Redesigning a minibinder against a GGDEF domain-containing protein

The starting design is a helical minibinder of 94 residues that rests mainly through its third helix on the target, a GGDEF domain-containing protein from Actinomycetes. Every structure here is a prediction, and every effect on binding is computed from the modelled interface rather than measured.

Target sequence: MGVREAAKGGADRRSDARRTGEQARALRSRWRTATMAAGWAYPADWPLAEVDEVCEVVSSSADPGAALYRLGSARAEAGAGLAETLLDLAALHAVLSEPPGSTGIVSPNVDAIPARMLRATALGWGDVMSRQAANCAADNPLTGLATGAYLRTRLREVYAENRASGRDDYVLALVRLDLSRTSGWSRVVAMTLLADALREVFDSGETIASIGPSVAAVLLKRDERLHRALLNLRILTADRLSVDPHVAPTGPAKVWLEPLPPTYEAASDLLTTLGR

Starting design: SELKKMVDELKEKFDKVIENPGDKEAFKDFFKSHREFKDNIEKYDFSFRIKFVIVFLQVAIVMLMYKFKKGDLDIDDDLEEIDFFINKLSKLAS

Backbone model:
Amino acid sequence: MGVREAAKGGADRRSDARRTGEQARALRSRWRTATMAAGWAYPADWPLAEVDEVCEVVSSSADPGAALYRLGSARAEAGAGLAETLLDLAALHAVLSEPPGSTGIVSPNVDAIPARMLRATALGWGDVMSRQAANCAADNPLTGLATGAYLRTRLREVYAENRASGRDDYVLALVRLDLSRTSGWSRVVAMTLLADALREVFDSGETIASIGPSVAAVLLKRDERLHRALLNLRILTADRLSVDPHVAPTGPAKVWLEPLPPTYEAASDLLTTLGR
Amino acid sequence: SELKKMVDELKEKFDKVIENPGDKEAFKDFFKSHREFKDNIEKYDFSFRIKFVIVFLQVAIVMLMYKFKKGDLDIDDDLEEIDFFINKLSKLAS
């Protein structure tokens, strides 16, 4: 686009730098629009030097981990909550995932954020919050899974859709690790590895939530590949957990399906029971 | 500090993996060093910041170990993530 195949290497480098700068400015504009559309409360608070840094790094195809760490820290220092910080990150990811020729309207989805990006941003945010408050919520960002409360919100929507359409397309996949032989931070490592595996297997925007200390749930539509996905999940988690003696005792994972009960209230009770 | 010494030993082995990505013994030495690191740190009560980084570092190393076992050569992102967290841990250890 701005790249020229001129005879001189110097011209190529200058053309690449200009193209990268143009891409970074375009990315920044699309990102801001997406975050504002998603409900960012105070538009004047969105711009930070760290936003510009992320745009430059992403546009040059470099690893964004350090830049995202610094953005997470800067958001926390500016008083943004973790949810707002992750929504802003989800907006970036949605913009980067936009297919060519789309309308430019995106729907940020925190569940779709790649784990590496989420962890870097959450670590930066958490470092500031550790300094500022005794009850820092650092444990919540470690897995990157949605909350049980969010899953319950999604379930309300599903039951309303099912009443309106007459369809019954959804099922819950449940995954439990045995944490009884694991202690301390190794339990968190095991659940984080499970969360990563879940995101790799269920990569179509499914709701993946933690419903208990050792239990995750996935809200998904039935399709003919579902049993293969569950088998792949079981194998993948077993293989990954087995390589580290500090977490190997938690495997293999128990994976099963629960049909949705007839009512939302029954489903909510089921999540409580299964999360114990 | 004791944590700094342990992190320096881990980093030394990791840097050899970066310098020699085709050398399977460098990977095995690094994995052994990480196992020793985890065993040694269990007797200390570190701050949340340090524990937070140790958790993410362990996750990244498990992913590398898994890929090494499977013969998966797509490891550049894993190596970059490990490098990031080792260096962060080194800064925190002073």

Binder helix 3 lays V55, V59 and V62 along a largely hydrophobic strip formed by target W185, V189, T192 and L193, while its F52 and F56 meet target L123 and L142. Helix 2 reaches the target loop bearing P245 and H246. Helix 4 forms salt bridges with target R116, R119 and D127. Each round edits the best design so far, and edit positions always refer to the binder.

1. What comes of F to N at position 56 together with D to Q at position 78? Computed binding goes down, and the starting design stays. Binder F56, on helix 3, lies against target R119, L123 and L142, while D78, on helix 4, pairs with target R116. Neither new amide keeps a steady contact. Losing the ring's nonpolar surface or the salt bridge could explain the decline, but the two cannot be separated here.

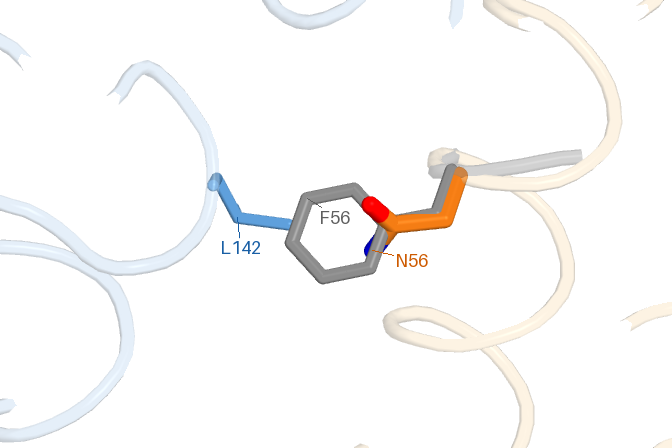
F to N at position 56, with the old side chain in gray overlaid on the new pose, the new one in orange and target L142 in blue. The close-ups each come from a single predicted structure, whose polar contacts are dashed; the description keeps to bonds found in a majority of the models.

2. How does the design fare with V to M at position 59 and M to E at position 63? Predicted affinity decreases sharply, so both edits are dropped. On binder helix 3, V59 sits among target V189, T192 and L193, and M63 leans on target R240. The variant cannot be placed reliably, so its contacts are unknown. Methionine may be too long for the valine's place, or glutamate may be costly to shield from water.

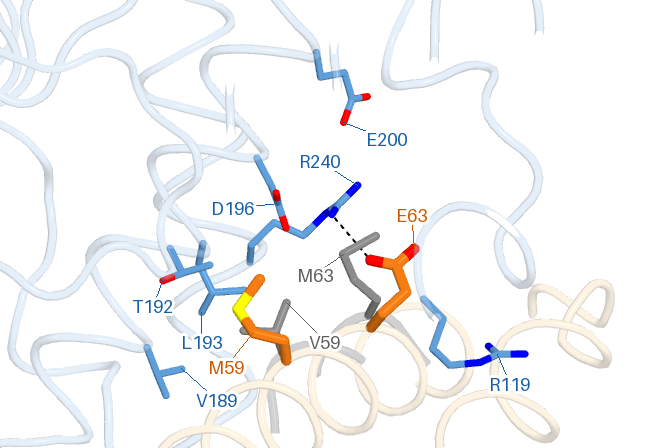
V to M at position 59 and M to E at position 63, shown with target V189, T192, L193, D196 and R240.

3. What if helix 4 takes E to K at position 80 and E to Y at position 81? The predicted effect is strongly negative, and neither edit is kept. Binder E80 lies near the like charge of target D63, which lysine could in principle complement. Binder E81, however, forms salt bridges with target R116 and R119 that tyrosine cannot make. That loss is a plausible cause, though there is no dependable model of the new complex to check.

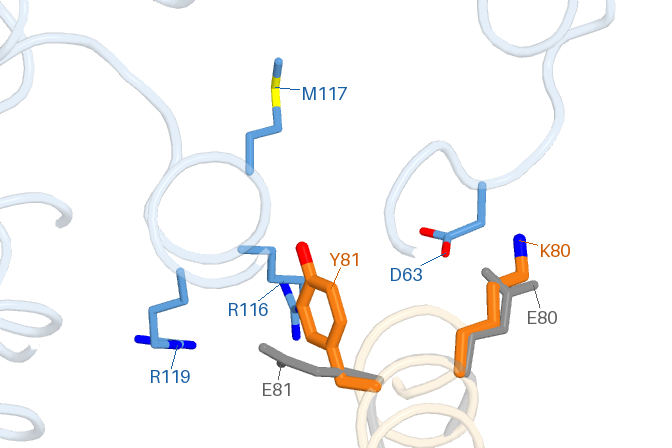
E to K at position 80 and E to Y at position 81, overlaid on the earlier pose with target D63, R116 and R119.

4. Where do V to W at position 62 and E to Q at position 81 lead? Predicted affinity is far lower, so the starting design remains. Binder V62 fits against target L193 and D244, where a tryptophan ring may be too bulky. Glutamine keeps the shape of binder E81 but lacks the charge that attracts the target's arginines. The variant's placement is uncertain, and either edit could be responsible.

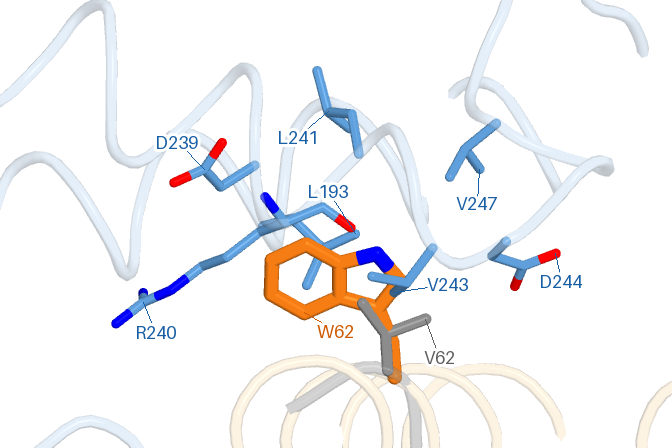
V to W at position 62, overlaid on the earlier pose with target L193, R240, V243 and D244.

5. Do E to R at position 42 and E to I at position 80 make a difference? The pair is expected to hurt and is set aside. Position 42, on helix 2, only grazes target H246 with either side chain. Isoleucine at 80 removes the like charge near target D63 but finds no lasting partner. The binder shifts, bringing its K38 into a salt bridge with target D244 and its F52 against target W185. These contacts do not explain the decline.

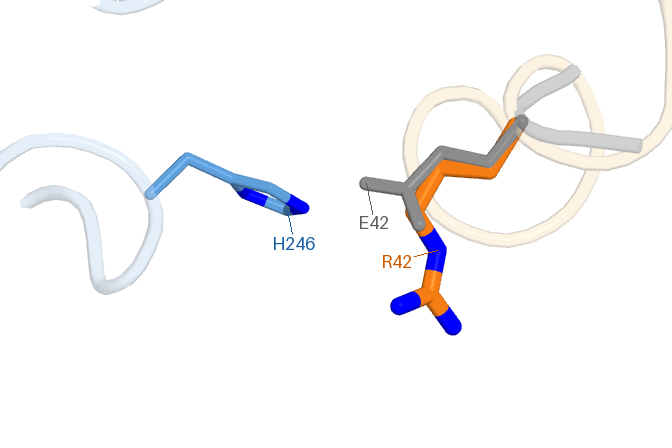
E to R at position 42 beside target H246, with the old binder overlaid on the new pose.

6. What follows from F to D at position 56 with M to I at position 63? Computed binding goes down steeply, and the edits are discarded. No trustworthy arrangement of the complex emerges. Aspartate puts a small charged group where the binder's ring met target L123 and L142, which suggests, as in round 1, that this spot prefers a nonpolar side chain. Branched isoleucine might also fit target R240 less well than flexible methionine does.

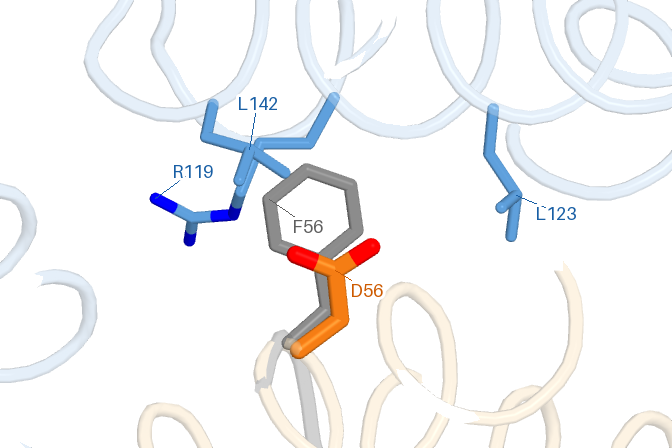
F to D at position 56, overlaid on the earlier pose with target R119, L123 and L142.

7. How about K to L at position 69 and K to S at position 88? Predicted affinity decreases greatly, leaving the starting design in place. Binder K69, on helix 3, merely brushes target S242 and V243. Binder K88, on helix 4, lies against target Y69, hydrogen bonds to it and pairs with target D127. Serine has neither that reach nor that charge, making it the likelier cause, although the variant's position is too uncertain to confirm this.

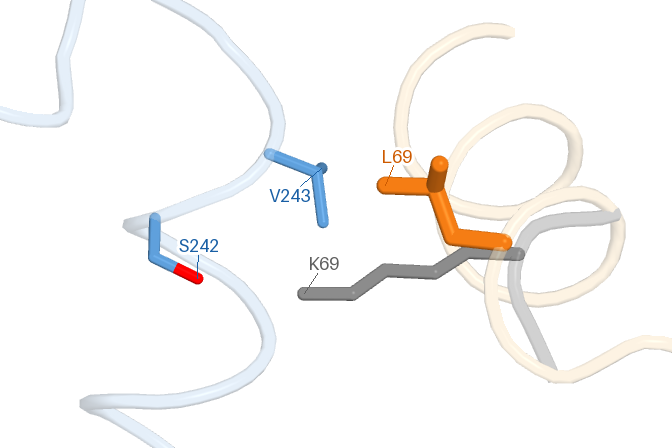
K to L at position 69, shown with target S242 and V243.

8. What is the effect of H to N at position 34 and K to D at position 70? They are expected to hurt badly and are not carried forward. Binder H34 skims target D244, and binder K70 forms a salt bridge with target D239. Neither replacement holds a contact, and the binder moves, gaining a bridge from its K38 to target D244. Placing an acid near target D239 may be unfavorable, though this round does not isolate that edit.

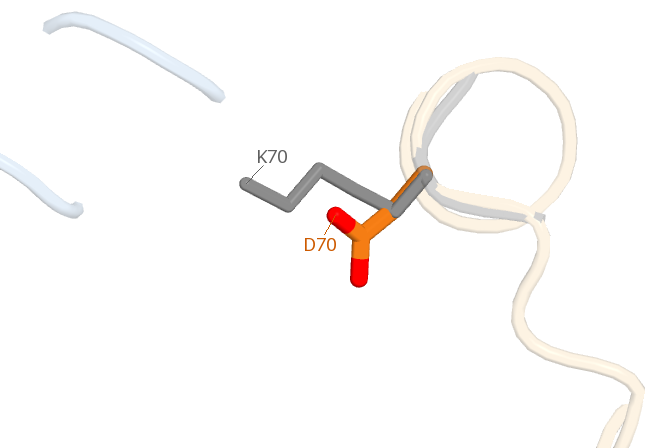
K to D at position 70, with the old binder overlaid on the new pose.

9. What happens with K to V at position 38 and F to E at position 52? Computed binding goes up, and this becomes the best design so far. Binder V38 rests on target H246 as the lysine did, while E52 keeps the contact with target L142 and gives up L123. The binder shifts and helix 2 engages more closely: its H34 and E42 hydrogen bond to target D244 and S183 respectively, and its R35 meets target H246. These gains may outweigh the contacts lost between binder V55 and target V189 and between binder K70 and target D239. Neither edit can be credited alone.

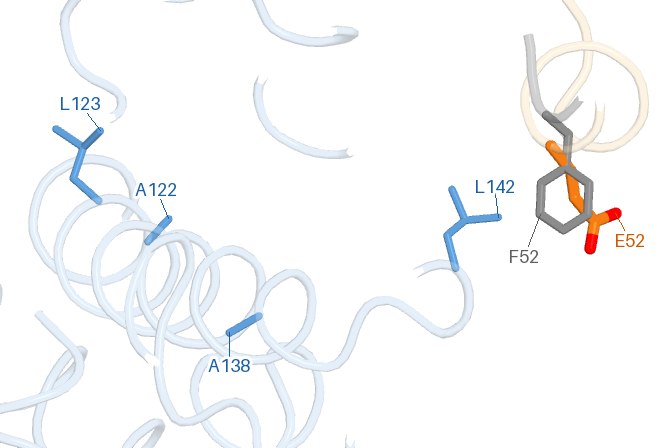
F to E at position 52, shown with target A122, L123, A138 and L142.

10. What does Y to E at position 66 do on its own? Predicted affinity is lower, so the round 9 design stands. The tyrosine, on helix 3, spreads across target D239, R240 and V243. Glutamate gains a salt bridge to R240 but loses the other partners, and binder V55 parts from target W185. Broad coverage by a ring appears to be worth more here than a charge pair.

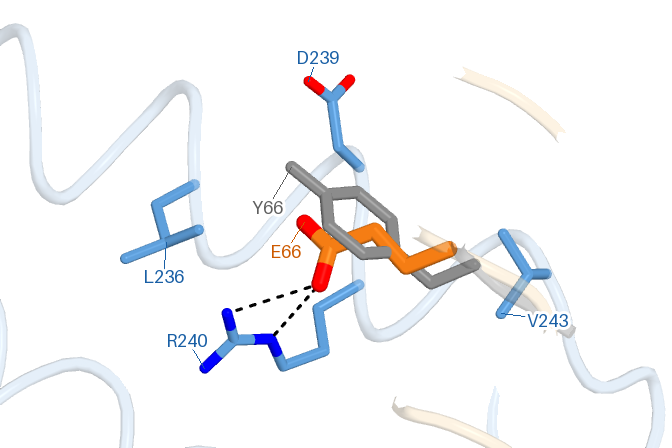
Y to E at position 66, shown with target L236, D239, R240 and V243.

11. How do K to M at position 51 and V to I at position 62 play out? The predicted effect is positive, and both join the best design so far. These helix 3 positions keep their partners: target W185 for 51, and target L193 and D244 for 62. Binder F48 and V55 regain target W185 and V189 respectively, while binder F46 and I54 leave W185 and binder E42 loses its bond to target S183. Methionine offers the tryptophan an uncharged surface, and isoleucine may add bulk that fits where the much larger ring of round 4 perhaps does not. Either or both could account for the gain.

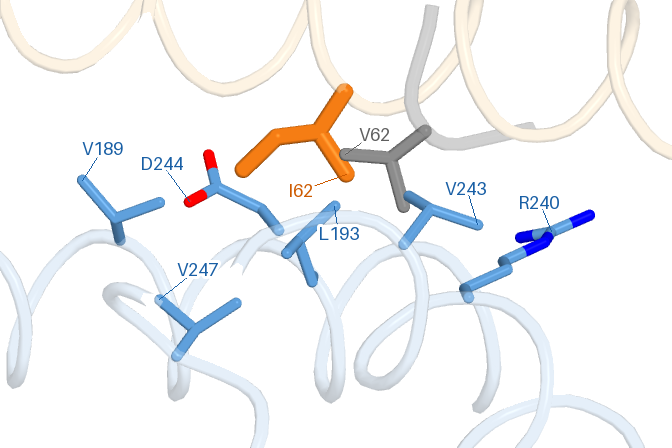
V to I at position 62, shown with target V189, L193, V243 and D244.

12. What about Q to R at position 58? Predicted affinity increases, and the edit is carried forward. The glutamine, on helix 3, touches only target V189. Arginine keeps that contact, lies against target S186 and hydrogen bonds to it, and forms a salt bridge with target D244. Its long stem and charged tip seem well matched to a hydrophobic strip with a polar, acidic rim. Unlike in round 10, the new charge pair costs no existing contact.

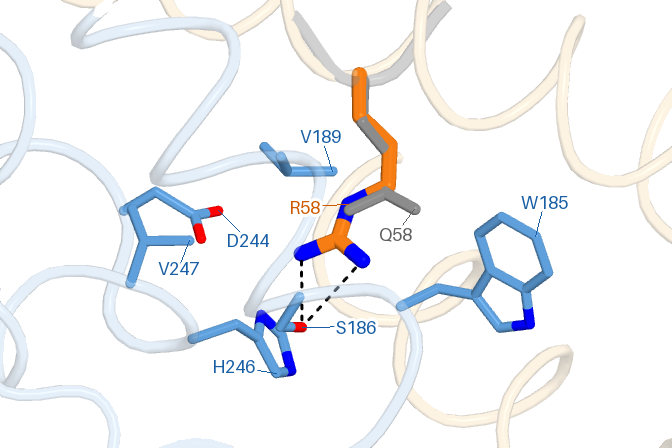
Q to R at position 58, shown with target W185, S186, V189 and D244.

13. What results from R to T at position 35 and R to E at position 49? Computed binding is about the same, so the round 12 design stays. Binder R35, on helix 2, rests on target P245, whereas threonine only just reaches P245 and H246. Position 49 has no steady partner in this design with either charge, which may be why the reversal is tolerated.

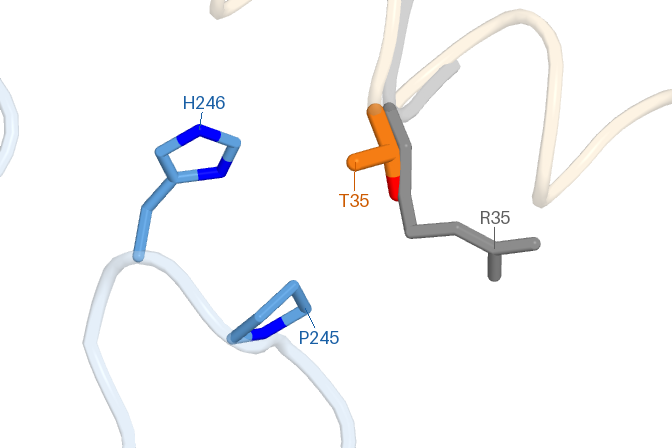
R to T at position 35, shown with target P245 and H246.

14. And if R to T at position 35 comes with D to K at position 77? The predicted effect is roughly neutral, and neither edit is adopted. Threonine again loosens the contact with target P245. Position 77, on helix 4, makes no lasting contact as aspartate or lysine, so its charge probably matters little to the interface.

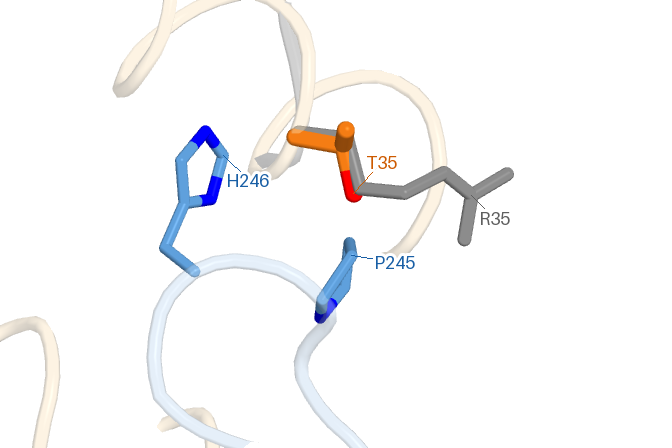
R to T at position 35 near target P245 and H246, with the old binder overlaid on the new pose.

15. How does R to T at position 35 combine with F to L at position 56? Predicted affinity hardly changes, and the best design so far stays as it is. Threonine lightly touches target P245 and H246, while leucine meets target L142 just as phenylalanine does. Alongside rounds 1 and 6, this suggests that position 56 needs a hydrophobic side chain but not necessarily a ring, though those rounds involve other edits and an earlier pose.

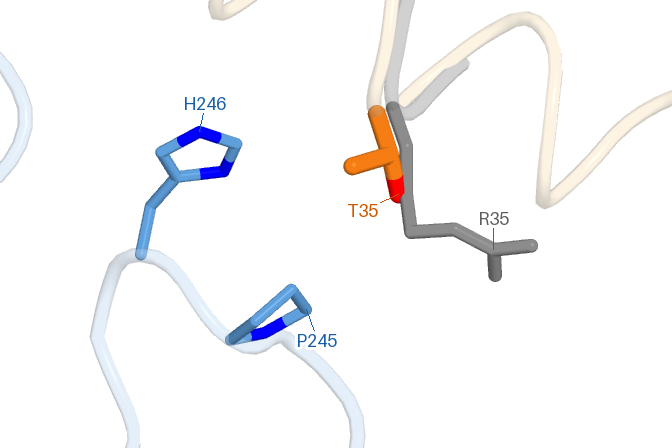
R to T at position 35, beside target P245 and H246.

16. What does R to T at position 35 bring when paired with L to K at position 73? The pair is expected neither to help nor to hurt appreciably, and it is not kept. Position 73 lies in a binder loop and has no steady target contact before or after. Threonine once more only skims target P245 and H246, suggesting that the arginine's contact there is dispensable.

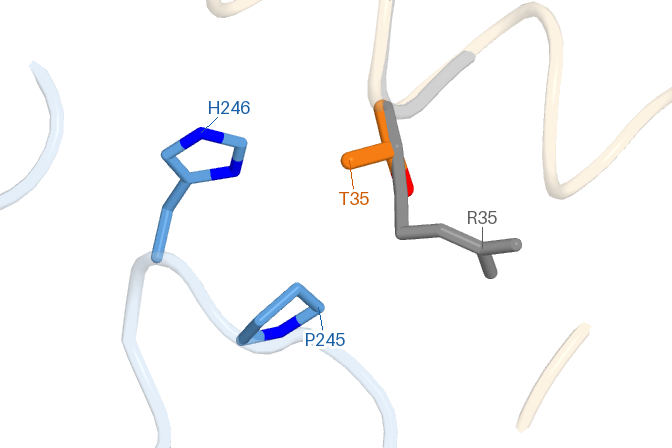
R to T at position 35 with target P245 and H246, the old binder overlaid on the new pose.

The best design overall is the one from round 12. It carries K to V at position 38, K to M at position 51, F to E at position 52, Q to R at position 58 and V to I at position 62. Its predicted affinity is far higher than that of the starting design, and its interface is modelled with confidence.

Final design: SELKKMVDELKEKFDKVIENPGDKEAFKDFFKSHREFVDNIEKYDFSFRIMEVIVFLRVAIIMLMYKFKKGDLDIDDDLEEIDFFINKLSKLAS

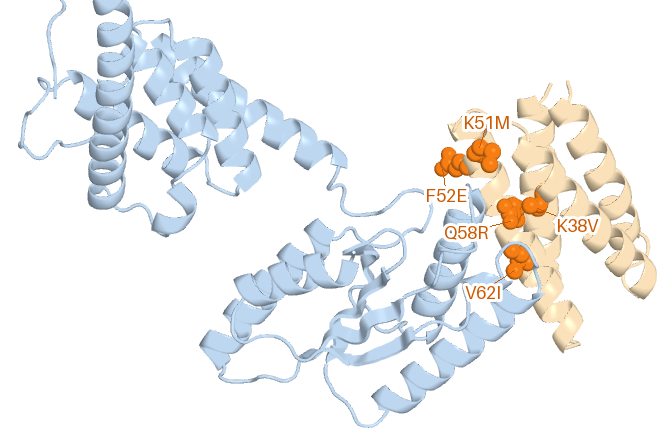
The whole final complex, with the target in pale blue, the binder in pale orange and the side chains that differ from the start as orange spheres.

The predictions favor a binder whose third helix covers the target's hydrophobic strip with nonpolar side chains: F48 and M51 on target W185, V55 on target W185, V188 and V189, V59 on target V189, T192 and L193, and I62 on target L193. Binder position 56 accepts phenylalanine or leucine against target L142. The clearest evidence, from single edits, favors arginine at 58, reaching target S186 and D244, and tyrosine over glutamate at 66, covering target D239 and R240. On helix 2, V38 and D39 meet target H246, while binder positions 35, 49, 73 and 77 tolerate the changes tried.

With less certainty, because these edits come in pairs, the predictions disfavor small polar or acidic residues at binder position 56, a longer side chain at 59, a very bulky one at 62, and replacing M63. In the starting pose they also disfavor giving up the charges of binder K70, E81 and K88. Overall they favor keeping the hydrophobic strip snugly covered and adding charge pairs at its rim where these cost no packing.